Client: A histidine on one of the target's strands meets my antibody's heavy CDR3. The target is the SPIN-DOC-like zinc-finger domain-containing protein of Araneus ventricosus, or possibly one domain of it.

Target: MASGKKKRRTEEENREFNQDWTESFAFICNTDGLLTCLICHEKLGHNKKSNLERHFTTKHTQFADKYPTGDARKKAVDELQKNSQVPC

Starting Fv: VH: QVQLVQSGAEVKKPGASVKLSCKASGYTFTKHDMHWVRQAPGQSLEWLGWINPLLDLTQYSQKFQDRVTITRDTSARTSYMELSSLRSGDTAVYFCARLATIRGGVYLDYWGKGTLVTVSS VL: DIQMTQSPDSLAVSLGERATINCKSSQSFPDSKNGKYDLAWYQQKPGQPPKVLIYWASRRESGVPDRFSASGSGTDFTLTISSLQAADVAVYYCHQSEYTPWTFGQGTKVEIK

Co-folded model of the target and the binder:
Amino acid sequence: MASGKKKRRTEEENREFNQDWTESFAFICNTDGLLTCLICHEKLGHNKKSNLERHFTTKHTQFADKYPTGDARKKAVDELQKNSQVPC
Amino acid sequence: QVQLVQSGAEVKKPGASVKLSCKASGYTFTKHDMHWVRQAPGQSLEWLGWINPLLDLTQYSQKFQDRVTITRDTSARTSYMELSSLRSGDTAVYFCARLATIRGGVYLDYWGKGTLVTVSS
Amino acid sequence: DIQMTQSPDSLAVSLGERATINCKSSQSFPDSKNGKYDLAWYQQKPGQPPKVLIYWASRRESGVPDRFSASGSGTDFTLTISSLQAADVAVYYCHQSEYTPWTFGQGTKVEIK
């Protein structure tokens, strides 16, 4: 990153995965640069928070109800992430 | 070796329910989602849904959502699929199949031999 | 729902000749930097469950002979058997696992001419 030291990569670097998204919406960046849902394994081609949030809130209400935000969700997401074995 | 052993053939009348089992061995049961897929005689494969056995999370095909229930018993390393309100169009071989998770591939790497369910009057 | 349409429905090929099966999806999959589409090919012999041959549209599963190859992008995907053998007589299915419900093509039956 950096405020202007590196190349002008604003458009590519604006697509960096935000680690908060893993805990909030159960997404991880896989090795091909796509975001993968840890719950259902669907992929999104765009790194937009709104797309991740829409997917989570429309498709995974069961998960959200069972594992509310906080320690419970963090632990559940950590377990899903261990099973995925997809590094970011 | 990975093995998925499915329960025996069933004959049912319309309106009944059926509950099929799939016992897994040769791997850590909670590390792989389990999928259920059926195949009517002479037809293609039709996906029914899946379960994450670690967190007991499910997703069903919308076509079957009102009639299918997928469960698991982690101590028995077994997944179950129950289909209710059976009709003749539900006659099919029902497979369980394991989701591969190595290096992020999304495909079904091991399959049970299938269970024939026949629905007839 | 994503429709997966295979062509042809059946194919008769002489032993040792090339068999080509096409699969078309009703929607494009997300653009992968590495060409890793959630598209797989399965082989099914009579009385048996399907067996995966190809995943990520082009990657051969372990133990699958290298006469099986596959390629494709966007909406168009192809499975090729470079030199048909008797053991290859089967029905072949393409399968997308990107969007639920997961869907299979209608199958292509490969026979010896």
């Amino acid at each position: 990153m950096a405020s202007g030291k590196k190349k002008r990569r604003t458009e590519e670097e604006n697509r960096e995965f935000n680690q908060d998204w893993t805990e909030s919406f159960a997404f991880i960046c896989n090795t091909d640069g796509l975001l993968t849902c840890l719950i259902c394994h669907e992929k999104l081609g765009h790194n937009k928070k709104s797309n991740l949030e829409r997917h989570f809130t429309t498709k995974h209400t069961q998960f959200a109800d069972k594992y509310p935000t906080g320690d419970a969700r963090k632990k559940a997401v950590d377990e899903l992430q261990k099973n995925s074995q997809v590094p970011c | 070796q990975v093995q998925l052993v499915q329960s025996g053939a069933e004959v049912k009348k319309p309106g009944a329910s059926v509950k099929l089992s799939c016992k897994a061995s040769g791997y850590t049961f909670t590390k792989h989602d389990m999928h259920w897929v059926r195949q009517a005689p002479g037809q293609s494969l039709e996906w029914l849904g899946w379960i994450n056995p670690l967190l007991d999370l499910t997703q069903y095909s919308q076509k079957f959502q009102d009639r299918v229930t997928i469960t698991r018993d982690t101590s028995a390393r077994t997944s179950y699929m129950e289909l209710s309100s059976l009709r003749s169009g539900d006659t099919a071989v029902y497979f369980c199949a394991r989701l591969a998770t190595i290096r992020g591939g999304v495909y079904l790497d091991y399959w049970g031999k299938g269970t024939l369910v026949t629905v007839s009057s | 729902d994503i429709q997966m349409t295979q062509s042809p429905d059946s194919l008769a090929v002489s032993l040792g000749e090339r068999a080509t099966i096409n699969c078309k999806s009703s929607q494009s999959f997300p653009d992968s930097k590495n060409g890793k589409y959630d598209l797989a090919w399965y082989q099914q012999k009579p009385g048996q469950p399907p067996k995966v041959l190809i995943y990520w549209a082009s990657r051969r599963e372990s133990g699958v002979p290298d006469r099986f190859s596959a390629s494709g992008s966007g909406t168009d995907f192809t499975l090729t058997i470079s030199s048909l053998q008797a053991a290859d007589v089967a029905v072949y299915y393409c399968h997308q696992s990107e969007y639920t419900p997961w869907t299979f093509g209608q199958g292509t039956k490969v026979e010896i001419k």

Consultant: That is His41, numbering sequentially along each chain. Heavy Leu99 and Val106 rest against it, heavy CDR2 lies along the target's helices, and the light chain meets target Glu42 and Lys43. Every structure and binding outcome here is a computational estimate, with nothing measured.

Client: What does heavy D33Y do?

Consultant: It scores above the start and becomes the running best. Asp33, in CDR1, only grazes target Ile39 and His41. Tyrosine lies against both and hydrogen-bonds to the backbone of target Leu38 and Ile39, so its reach and polar tip probably explain the gain. Light Glu98 meanwhile loses its hold on target Lys43.

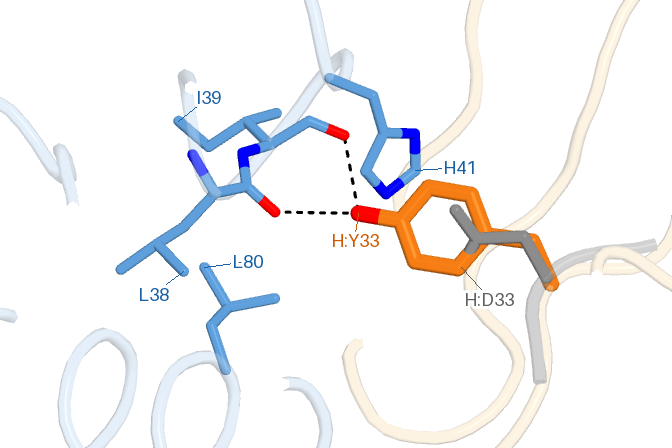
Heavy D33Y near target Leu38, Ile39, His41 and Leu80, with the old side chain gray, the new one orange and the target's residues blue. Throughout, dashed lines are the polar contacts of just the one model drawn; the discussion ignores those that don't recur across predictions.

Client: And light E98M on top of that?

Consultant: A predicted gain, which is carried forward. This CDR3 glutamate now only brushes target Glu42 and Lys43. Methionine settles against Lys43, and their backbones hydrogen-bond. Lysine's long hydrocarbon stem plausibly suits a flexible, nonpolar partner. The gain comes despite heavy Asp56 losing its salt bridge to target Lys66.

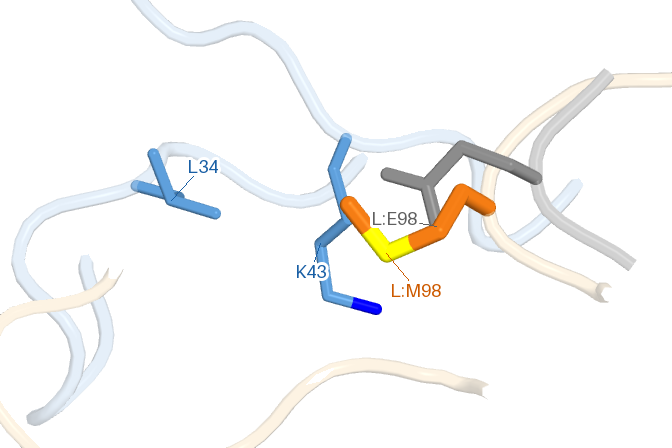
Light E98M with target Leu34 and Lys43.

Client: How about heavy Y33T with heavy L55A?

Consultant: That candidate scores far below the running best. Thr33 gives up tyrosine's hydrogen bonds and only skims target His41. In CDR2, Leu55 nestles against target Tyr67 and Leu80, its backbone bonding to Lys66 and Tyr67, whereas alanine hardly reaches Glu79 and Leu80. The antibody also sits differently. Both mutations remove bulk, and either could be responsible.

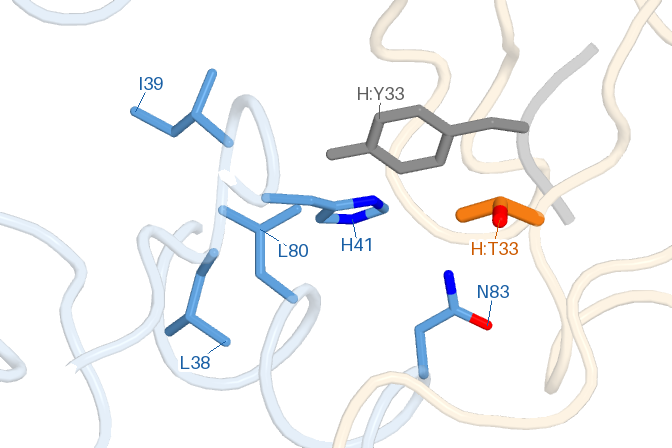
Heavy Y33T with target Leu38, Ile39, His41, Leu80 and Asn83.

Client: Heavy Y33M together with heavy L99I?

Consultant: The pair brings a large predicted loss. Met33 keeps contact with target His41 but loses the packing against Ile39 and the bonds to the target backbone. Ile99, in CDR3, meets His41 more closely than leucine does at this stage. Covering the histidine seems insufficient, though the mutations' effects cannot be separated.

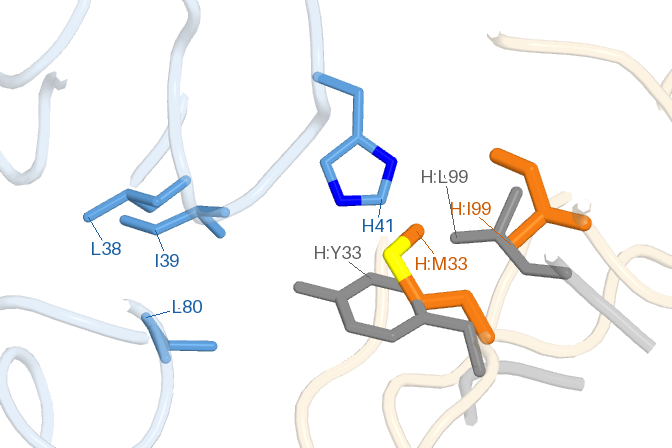
Heavy Y33M and L99I with target Leu38, Ile39, His41 and Leu80.

Client: What about heavy R103Q?

Consultant: It is predicted to be harmless, but with no gain, arginine stays. Arg103, in CDR3, has no lasting partner, and glutamine only brushes target Ser84 and Gln85. The charge apparently matters little here.

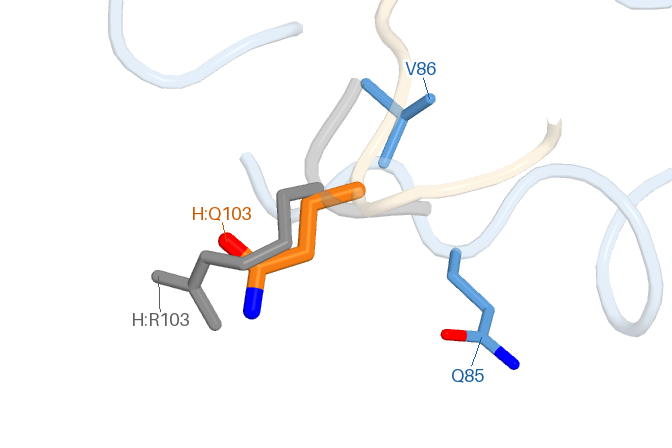
Heavy R103Q with target Gln85 and Val86.

Client: Heavy Y33N plus heavy G104L?

Consultant: Together they are predicted to be harmful. Asparagine can hydrogen-bond but is probably too short: it loses tyrosine's bonds and merely grazes target Ile39 and His41. Gly104, in CDR3, skims target Val86 and Pro87, while leucine finds no consistent contact. I suspect position 33, without proof.

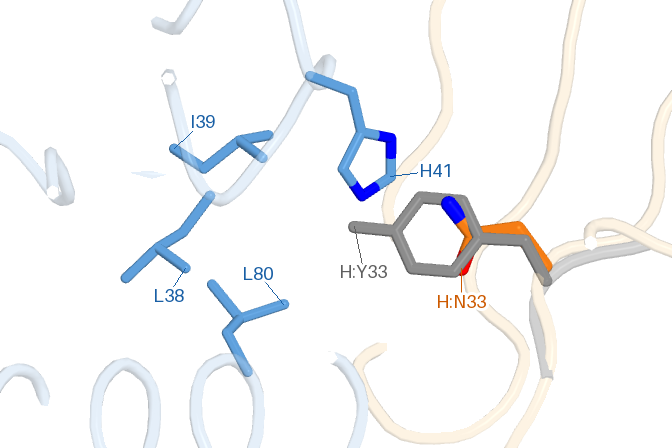
Heavy Y33N with target Leu38, Ile39, His41 and Leu80.

Client: And heavy L57V with heavy G104Y?

Consultant: This candidate scores above the running best and replaces it. In CDR2, Leu57 lies against target Gln62 and Phe63, while valine contacts Phe63 and Tyr67, an aromatic patch suited to a compact hydrophobic group. Nearby, heavy Asp56 regains its salt bridge, heavy Leu55 reaches target Ala76, and heavy Thr58 adds a hydrogen bond to Gln62. Tyr104 has no stable partner, so valine looks the likelier cause, but neither mutation appears alone.

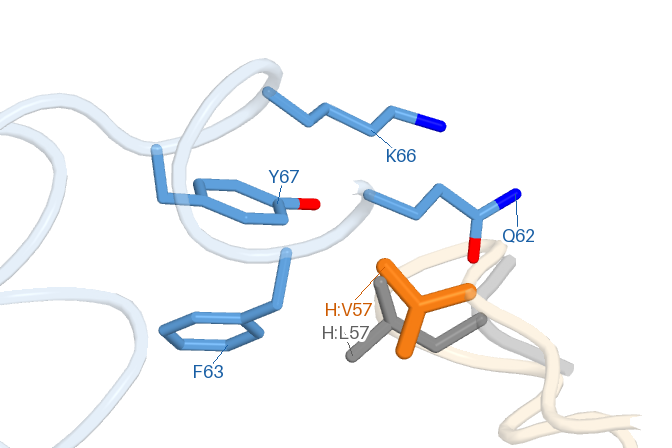
Heavy L57V with target Gln62, Phe63, Lys66 and Tyr67.

Client: What happens with light W102Y?

Consultant: It scores level with the running best and is not kept. The CDR3 tryptophan makes no regular contact, while tyrosine hydrogen-bonds to the backbone of target Cys40. The contacts do not explain why that brings no benefit.

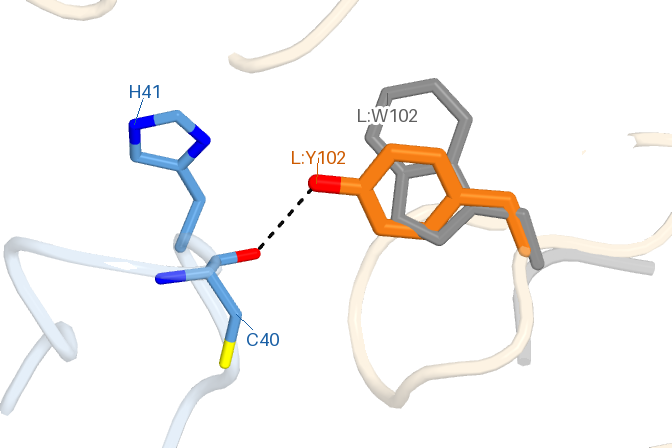
Light W102Y with target Cys40 and His41.

Client: Heavy Y33F alongside heavy V57H?

Consultant: That is a predicted loss. Phe33 still lies against target Ile39 and His41 but lacks the hydroxyl that bonds to the target backbone. His57 keeps valine's partners, Phe63 and Tyr67, yet heavy Asp56 loses its salt bridge and heavy Thr58 its bonds to target Gln62. The missing hydroxyl, a disturbed CDR2, or both could account for it.

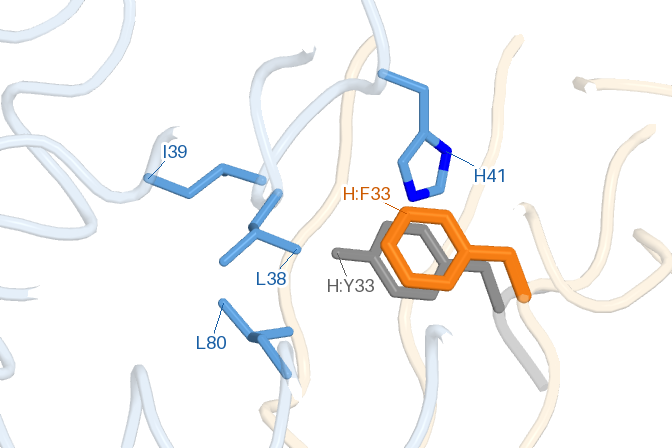
Heavy Y33F with target Leu38, Ile39, His41 and Leu80.

Client: What of heavy L55R?

Consultant: It is predicted to be very harmful. Leucine sits among target Tyr67, Ala76 and Leu80, a largely nonpolar spot that probably cannot accommodate a long, charged side chain. The variant's placement on the target is too uncertain to describe new contacts.

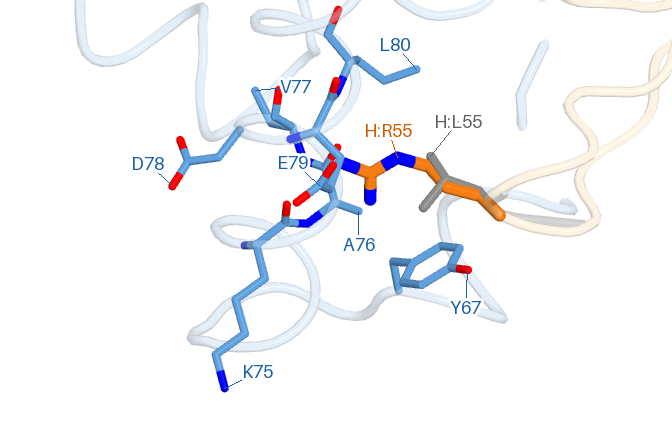
Heavy L55R laid onto the earlier design's pose, with target Tyr67 and Lys75 through Leu80.

Client: Heavy D56E?

Consultant: There is no clear predicted change, so aspartate stays. Both acids form the salt bridge to target Lys66 and bond to it through their backbone. The flexible lysine presumably adapts to either length.

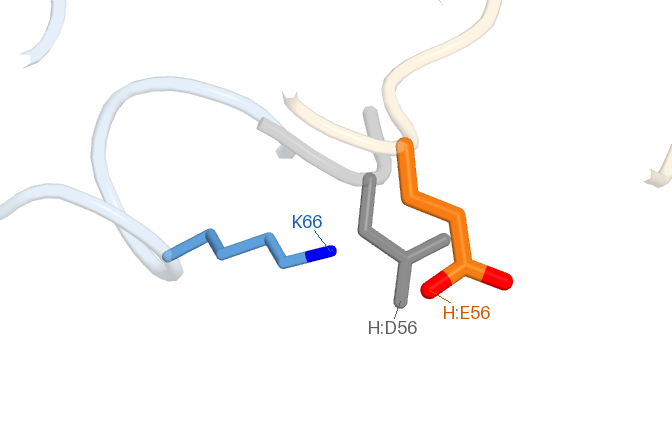
Heavy D56E with target Lys66.

Client: How does heavy Y33P fare with light T100N?

Consultant: It scores well below the running best, a large loss. Proline forfeits tyrosine's hydrogen bonds and scarcely reaches target His41. Light Thr100, in CDR3, bonds to target Glu42 and Lys59 through both side chain and backbone, while asparagine keeps only the backbone bond to Glu42. Both chains lose contacts, so blame cannot be assigned to one.

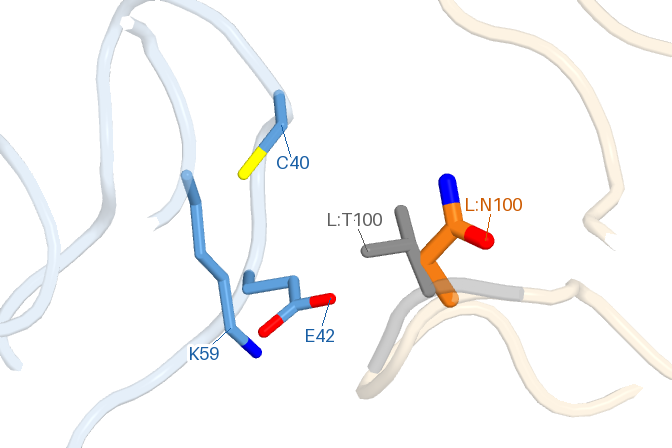
Light T100N with target Cys40, Glu42 and Lys59.

Client: Light D38F with light Y99F?

Consultant: The combination is predicted to be harmful. Asp38, in CDR1, forms a salt bridge with target Lys43, which phenylalanine replaces with simple packing. At position 99, in CDR3, either ring rests against target Glu42. The lost charge pairing is the likelier cause, though it is not isolated.

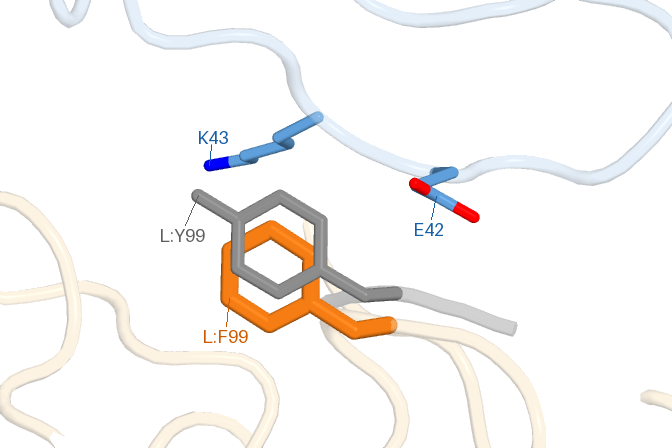
Light Y99F with target Glu42 and Lys43.

Client: And heavy Q59L?

Consultant: It scores about even and is not adopted. This CDR2 glutamine brushes target Cys40, Lys59 and His60, and leucine brushes just Cys40 and Lys59. Light Thr100 loses its side-chain bond to target Glu42 at no evident cost.

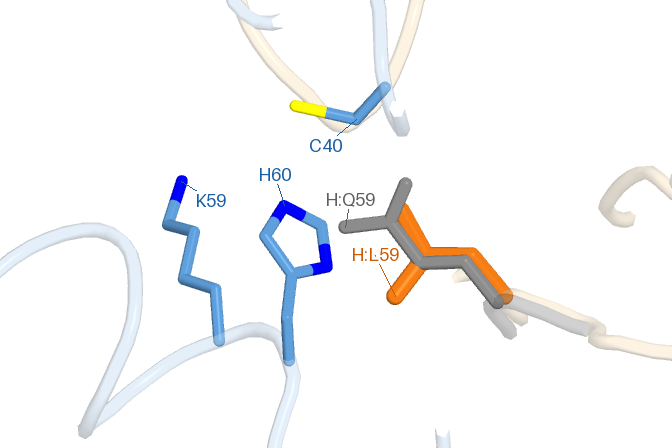
Heavy Q59L with target Cys40, Lys59 and His60.

Client: What does light P30G do?

Consultant: It is predicted to be harmless, with no gain to keep. The CDR1 proline rests against target Gly45, while glycine makes no lasting contact, and light Lys33 lets go of target Asp32. This edge of the interface seems to contribute little.

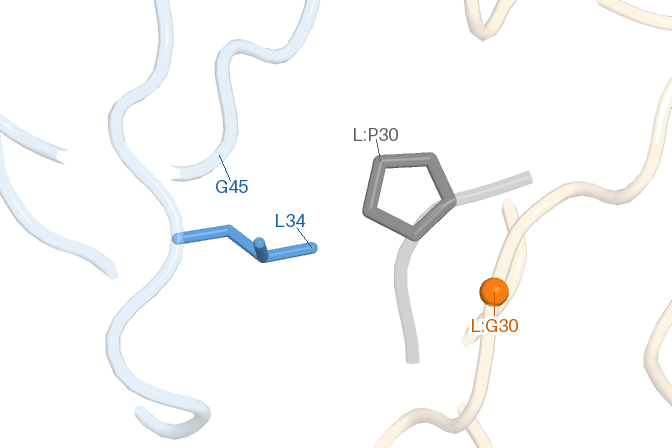
Light P30G with target Leu34 and Gly45.

Client: Which design comes out best overall?

Consultant: The one carrying heavy D33Y, L57V and G104Y with light E98M. It scores far above the start, and its modelled interface is confident.

Final Fv: VH: QVQLVQSGAEVKKPGASVKLSCKASGYTFTKHYMHWVRQAPGQSLEWLGWINPLLDVTQYSQKFQDRVTITRDTSARTSYMELSSLRSGDTAVYFCARLATIRYGVYLDYWGKGTLVTVSS VL: DIQMTQSPDSLAVSLGERATINCKSSQSFPDSKNGKYDLAWYQQKPGQPPKVLIYWASRRESGVPDRFSASGSGTDFTLTISSLQAADVAVYYCHQSMYTPWTFGQGTKVEIK

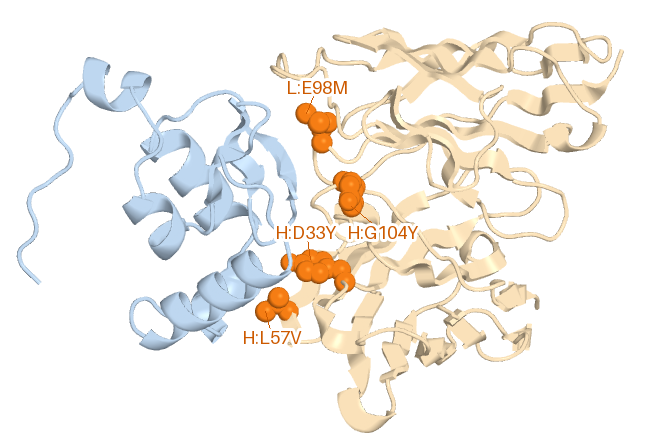
The whole final complex, with the target pale blue, the binder pale orange and the side chains that differ from the start as orange spheres.

Client: So what does this target want from a binder?

Consultant: The predictions favor tyrosine at heavy 33, with a ring against target Ile39 and His41 and a hydroxyl reaching the backbone. Every candidate replacing it scores lower, although each carries another mutation. Along the helices, they favor leucine at heavy 55, an acid at heavy 56 for target Lys66, and probably valine at heavy 57 against Phe63 and Tyr67.

On the light chain, they favor flanking target Lys43 with methionine at 98 and probably aspartate at 38, and tentatively keeping Thr100 beside target Glu42 and Lys59. Heavy 59 and 103 and light 30 and 102 tolerate the mutations tried. The predictions argue against arginine at heavy 55 and, less directly, against shrinking that leucine, giving up heavy Tyr33 or removing the charge at light 38.